# Side-chain substitutions in a minibinder against a transglutaminase-like protein

The target was a transglutaminase-like domain-containing protein from *Alcaligenes faecalis*, possibly represented here by a single domain. Its binding site spanned helices, strands and loops, with acidic residues lying among nonpolar ones.

Target sequence: MLDELHVNLQPLEDCDFECDGMTYAIATALERAGITHRRMVGHVYWNPGQDVIDPHCWIELANGVVIDFRLRMWVGDDDAVPHGVFRVQPNDLLYVGQEQTTELPSWEVLEIMTDERLSQLRLYMPEAIR

Starting minibinder, 72 residues: MSLREEKLEQLEEFLELYLKAMERINKWYERNKDPSDGFEERVKERIERYKRSYLELVERIIERFERKEKEQ

Modelled complex:
Amino acid sequence: MLDELHVNLQPLEDCDFECDGMTYAIATALERAGITHRRMVGHVYWNPGQDVIDPHCWIELANGVVIDFRLRMWVGDDDAVPHGVFRVQPNDLLYVGQEQTTELPSWEVLEIMTDERLSQLRLYMPEAIR
Amino acid sequence: MSLREEKLEQLEEFLELYLKAMERINKWYERNKDPSDGFEERVKERIERYKRSYLELVERIIERFERKEKEQ
Repeated sequence: MLDELHVNLQPLEDCDFECDGMTYAIATALERAGITHRRMVGHVYWNPGQDVIDPHCWIELANGVVIDFRLRMWVGDDDAVPHGVFRVQPNDLLYVGQEQTTELPSWEVLEIMTDERLSQLRLYMPEAIR
Repeated sequence: MSLREEKLEQLEEFLELYLKAMERINKWYERNKDPSDGFEERVKERIERYKRSYLELVERIIERFERKEKEQ
């Protein structure tokens, strides 16, 4: 189920923008699919006591699932670093932040930002996230 | 709304997104005035990525409106 959502969002993964642009595009896609989510901004502790990623933006779903395609940009392209759509395991990773209340960019701007990939997405709503 | 007005509105949206990102980076820099090795390089790298992405997107907006003008 989480893998299906990750696959469906994959066209956005290779877009050439940072974590904030990624949350704008993903949140717009989730809103159109009627999937409950929050856009988050804050900081992230990776391997507590070693790495702090600040500022960072990510998506939280209703059941504690995180969507983050840009954590590896900071801590390294390593299979041990979570990527995609996942539940946070508390041992190695801690997200600390607040929900953003700012308006999303317009659909037209986001289509330009994603090189028209946003309109091509089809999201399946996993039953566990309803 | 005219094509010229629409173009300006989209460029303003991009500018606003860029300025918000720079504000967050500036706050990050201010919080870490005496940081570990490599911090200033990381700040510069992040600014450069945002700048590059912003300029590429502005070029996309301009190119799309140039095509629309030709079709009129």

All structures and binding outcomes described here were computed, and none was measured experimentally.

Binder helix 1 initially ran from target V109 and S106 to target P55 and D54, while helix 2 passed target W74, E18 and D20 on its way to target I112 and M113. Each trial modified the best design so far, termed the working design. Below, residues belong to the binder unless identified as the target's.

## 1. R49→S and L57→K

Once R49→S and L57→K were introduced, the predicted interaction weakened, and both were discarded. On helix 2, R49 had rested against target E18 and formed a salt bridge with it, whereas serine offered only a hydrogen bond. K57 still touched target M113, but placed a charge beside a nonpolar side chain. Either change could have been responsible.

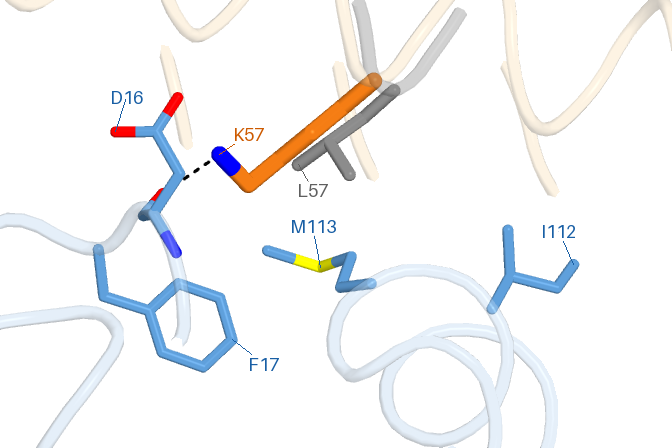
L57→K beside target D16, F17, I112 and M113, with the old side chain gray, the new one orange and target residues blue. In every panel, a dashed line is a polar contact in that particular model; the text goes by what most predictions agree on, which may be fewer bonds.

## 2. R24→T and Y50→S

The pair R24→T and Y50→S registered a large regression in predicted binding and was rejected. T24, on helix 1, stayed against target P55 but lost arginine's salt bridge to target D20 and hydrogen bond to target Q100. S50, on helix 2, kept none of tyrosine's contacts with target E18 and D20. Removing both partners of that aspartate probably contributed.

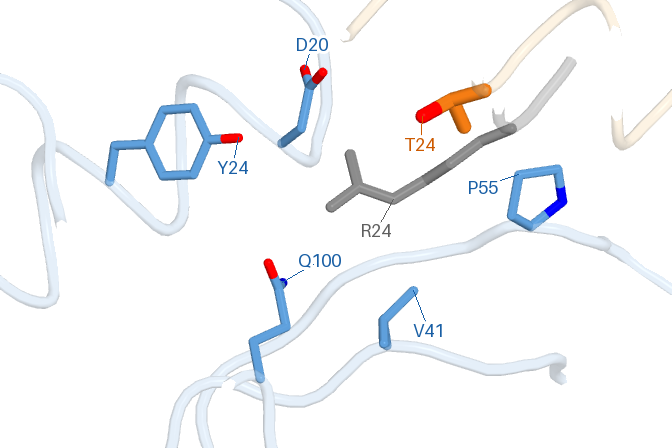
R24→T with target D20, P55 and Q100.

## 3. R42→Q and R46→K

With R42→Q and R46→K in place, the working design was predicted to be outperformed, and both were carried forward. On helix 2, R42 had only grazed target V52 and W74, whereas glutamine settled against the tryptophan. K46 preserved arginine's packing and its hydrogen bond to the target P55 backbone. Elsewhere, E45 and R49 reached target W74 and I25 met target P55, although R24 and W28 each lost a hydrogen bond. Fuller packing may have outweighed those losses, but neither substitution could be credited alone.

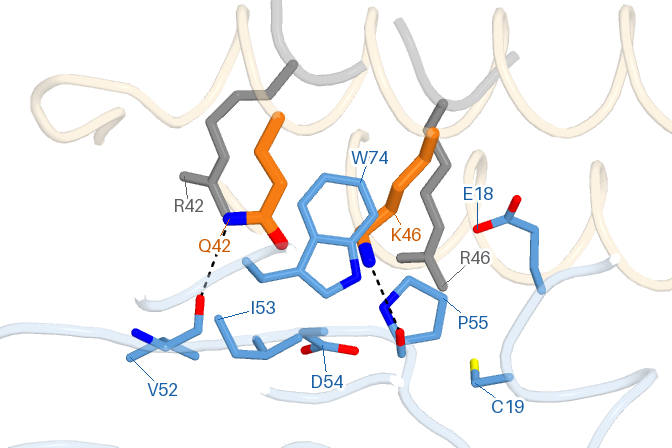
R42→Q and R46→K with target V52, D54, P55 and W74.

## 4. E13→R and L17→Q

After E13→R and L17→Q were made, modelled binding weakened sharply, and the pair was dropped. On helix 1, E13 had hydrogen-bonded to the side chain and backbone of target S106, and L17 had lain against target Y24 and P105. The variant could not be placed reliably, so the loss of an acceptor and of nonpolar packing remained only a plausible explanation.

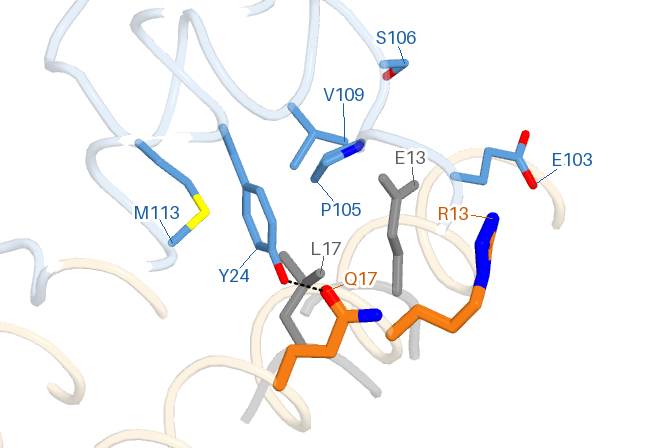
E13→R and L17→Q with target Y24, P105, S106 and V109.

## 5. W28→F

W28→F marked a predicted improvement on the working design and was retained. Like tryptophan, phenylalanine on helix 1 lay against target D54 and P55, while Q42 gained a hydrogen bond to the target D54 backbone. The smaller ring may have let its surroundings fit this loop more closely.

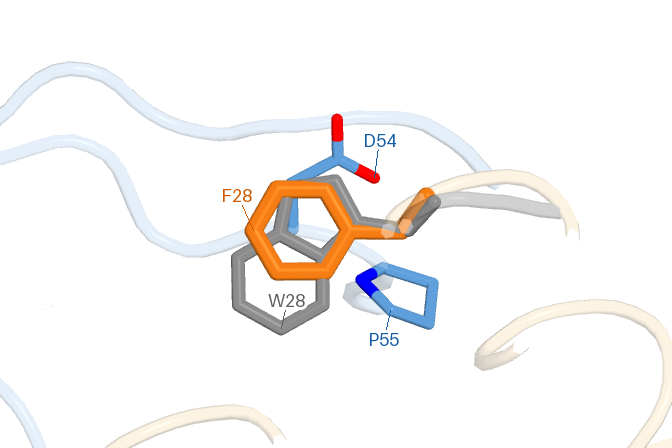
W28→F with target D54 and P55.

## 6. E6→R and R60→K

Set against a variant carrying E6→R and R60→K, the working design remained the better predicted binder and was kept. R6 gained a salt bridge to target E108 from a previously unengaged position on helix 1. On helix 2, K60 paired with target D115, giving up arginine's packing on target I112 and its hydrogen bonds to the backbone of target I112 and M113. The new salt bridges did not yield a net gain, though the two effects were not separated.

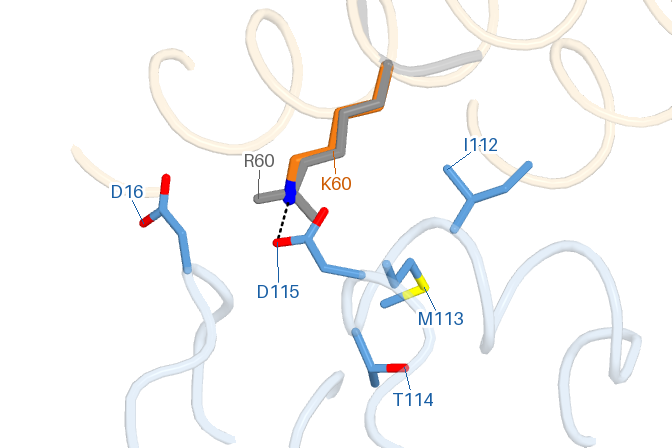
R60→K with target I112, M113 and D115.

## 7. E13→Y

Once E13→Y was introduced, the computed interaction weakened, so glutamate stayed. Tyrosine leaned on target P105 and V109 but made neither hydrogen bond to target S106. Q10 also lost contact with target V109, and L17 with target Y24. A bulky ring appeared to be a poor replacement for a well-placed carboxylate.

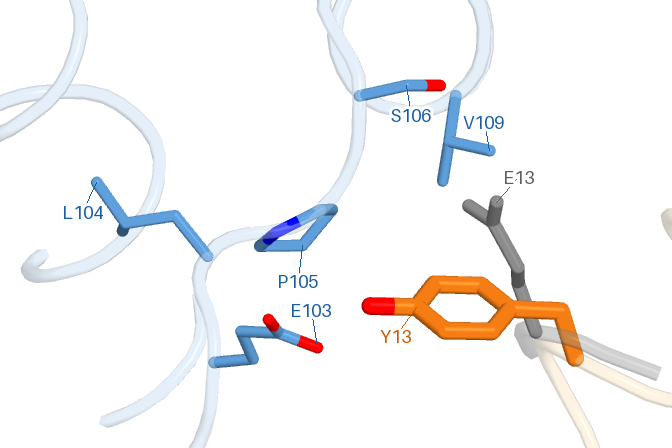
E13→Y with target P105, S106 and V109.

## 8. K46→E

K46→E amounted to a severe predicted regression and was rejected. Lysine had lain against target P55 and W74 and donated a hydrogen bond to the proline's backbone. No dependable binding geometry emerged for the variant. Glutamate cannot normally donate that bond, and its charge was probably unwelcome near target E18 and D54.

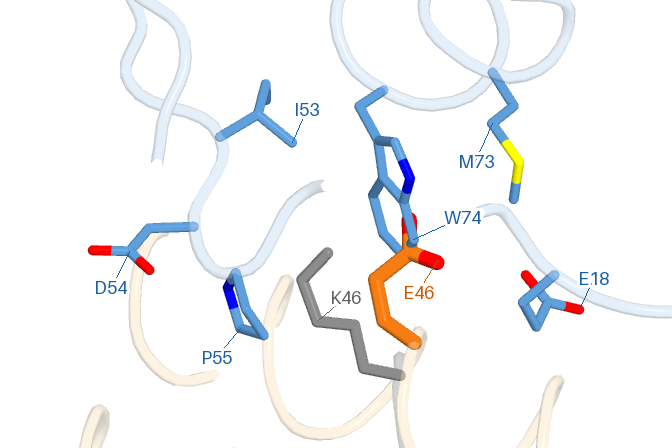
K46→E, overlaid on the earlier design's pose, with target E18, D54, P55 and W74.

## 9. E56→R

With E56→R, the working design was roughly matched in predicted binding, and the substitution was not adopted. Arginine on helix 2 replaced a like-charge approach to target D16 with packing and a salt bridge, and R24 regained its hydrogen bond to target Q100. These apparently favorable contacts left the neutral result unexplained.

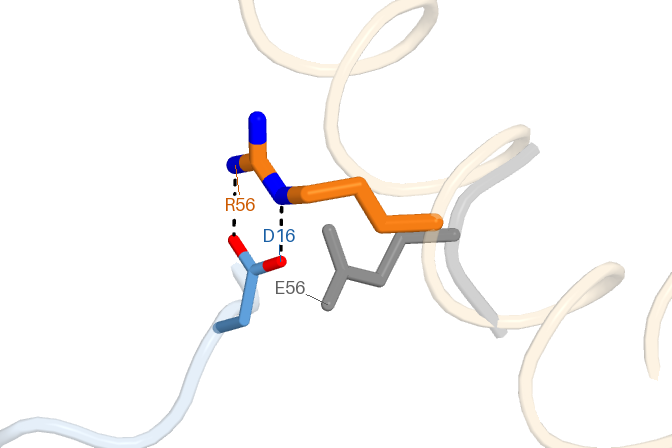
E56→R with target D16.

## 10. Q42→R and K46→R

When Q42→R and K46→R restored the original arginines, the predicted interaction weakened greatly, and the reversal was discarded. Q42 had hydrogen-bonded to the backbone of target V52 and D54 and touched target I53 and W74, whereas R42 made no lasting contact. R46 reproduced lysine's interactions, but E45 left target W74. The contacts pointed toward position 42, although no variant isolated it.

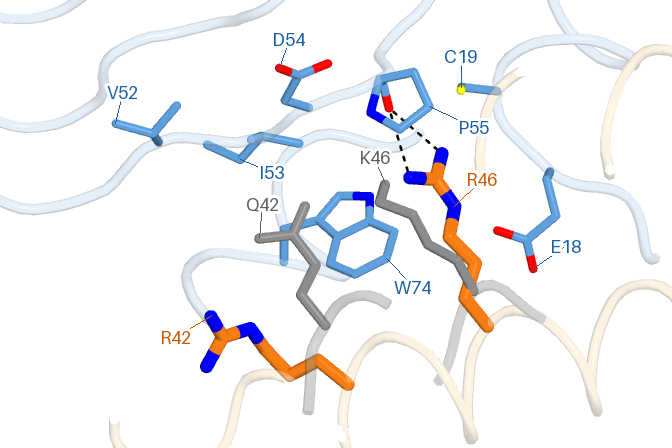
Q42→R and K46→R with target V52, I53, D54, P55 and W74.

## 11. F14→I

F14→I brought essentially no change in predicted binding and was not retained. On helix 1, phenylalanine had touched target M113, while isoleucine met target V109. The hydrogen bond to target D20 meanwhile passed from Y50 to Y54. An aromatic ring thus seemed dispensable at position 14.

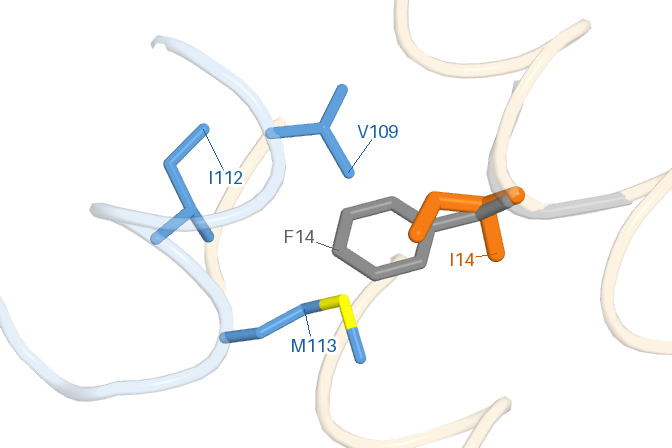
F14→I with target V109, I112 and M113.

## 12. E13→K and R31→E

Compared with a variant bearing E13→K and R31→E, the working design was by far the better predicted binder and stayed in place. K13 still touched target V109 but lost the hydrogen bonds to target S106. Farther along helix 1, E31 forfeited the salt bridge to target D54 and found no stable partner. Both charge reversals removed polar interactions, and either could have driven the decline.

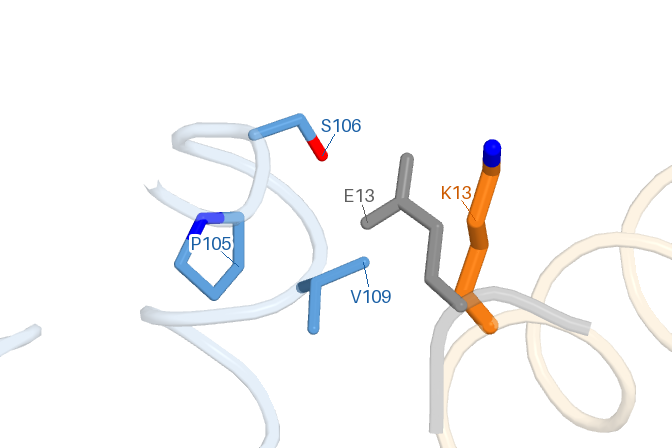
E13→K with target P105, S106 and V109.

## 13. E45→I and R60→Y

Once E45→I and R60→Y entered helix 2, modelled binding fell steeply, and neither was kept. E45 had rested on target W74, and R60 had bonded to the backbone of target I112 and M113. Tyrosine may have been unable to mimic arginine's spread of donors, but the variant's placement was too uncertain to assign a cause.

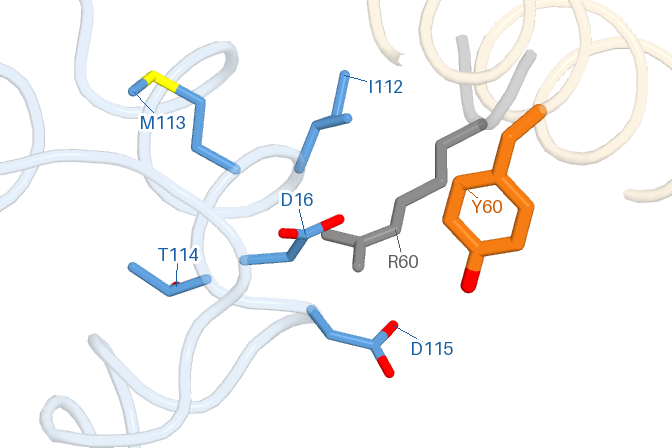
R60→Y, overlaid on the earlier design's pose, with target I112, M113 and D115.

## 14. R24→W and K46→W

The combination of R24→W and K46→W was a major predicted regression and was set aside. R24 had contacted target V41 and P55 and hydrogen-bonded to target T102, while K46 had engaged target P55 and W74. The variant gave no trustworthy arrangement on the target. Two large rings may have crowded the proline, and the exchange also removed positive charge facing an acidic site.

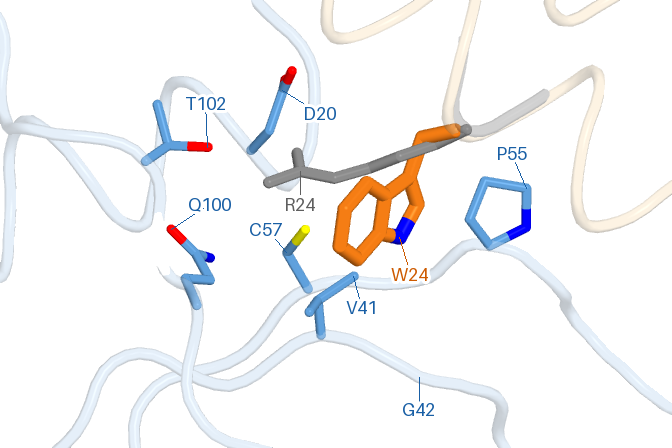
R24→W, overlaid on the earlier design's pose, with target D20, V41, P55 and T102.

## 15. E6→R and F14→V

With E6→R and F14→V, the working design was predicted to be surpassed, and both were adopted. Neither glutamate nor arginine at position 6 held a steady contact here, and V14 merely brushed target V109 where phenylalanine had met target M113. Elsewhere, L57 gained packing against target I112 and K46 against target D54, and Y54 replaced Y50 in bonding to target D20.

That tyrosine exchange had also accompanied the neutral F14→I, so it was unlikely to suffice. The smaller valine might have allowed closer seating, or R6 might have complemented the target's negative charge from a distance.

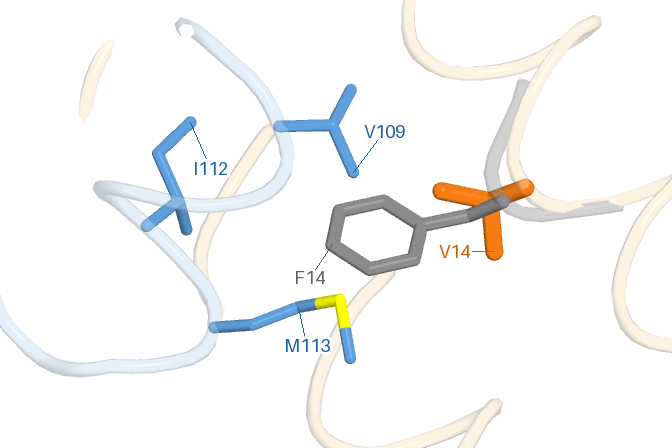
F14→V with target V109, I112 and M113.

## 16. R60→K

Once R60→K was introduced alone, the predicted interaction persisted almost unaltered, and arginine was kept. Lysine again traded the backbone hydrogen bonds for a salt bridge to target D115, but this time stayed against target I112. Since R6 was also present, the decline in trial 6 apparently depended on context, perhaps on the residue at position 14.

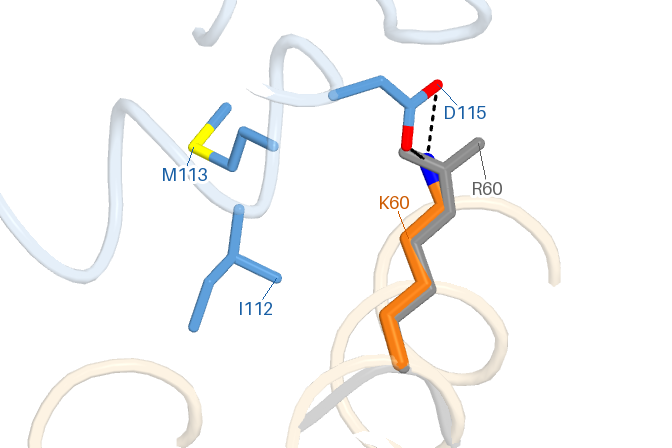
R60→K with target I112, M113 and D115.

## The resulting design and the target's preferences

The best design came from trial 15 and carried E6→R, F14→V, W28→F, R42→Q and R46→K. It was predicted to bind far better than the starting design, with a confidently modelled interface.

Final sequence: MSLRERKLEQLEEVLELYLKAMERINKFYERNKDPSDGFEEQVKEKIERYKRSYLELVERIIERFERKEKEQ

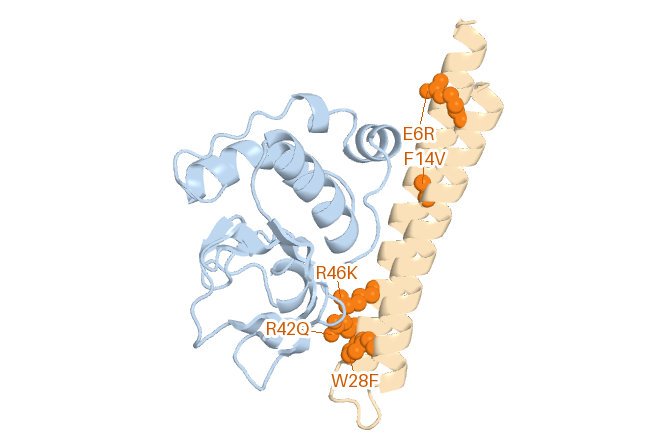
The whole final complex, with the target pale blue, the binder pale orange and side chains that differ from the start as orange spheres.

The predictions favored a close fit around target D54, P55 and W74: phenylalanine over tryptophan at binder position 28, and glutamine at 42 together with lysine at 46, both donating hydrogen bonds to the target backbone. They also favored glutamate at 13 as an acceptor for target S106. Position 14 accommodated a smaller branched residue, and position 60 accepted arginine or lysine in the final background.

Support for other positions came only from paired substitutions. These were consistent with keeping leucines at 17 and 57 against nonpolar target surfaces, arginines at 24, 31 and 49 along the acidic site, and tyrosine at 50 beside target D20. I61 on target I112 and R64 on target D115 and E116 also formed part of the interface but were never varied.

The predictions disfavored an acid at 46, tyrosine at 13 and, less directly, a positive charge at 13 or large aromatics at 24, 46 and 60. An added salt bridge, as at 56, did not assure a gain. Overall, they favored preserving the existing polar contacts while fitting somewhat smaller side chains around them.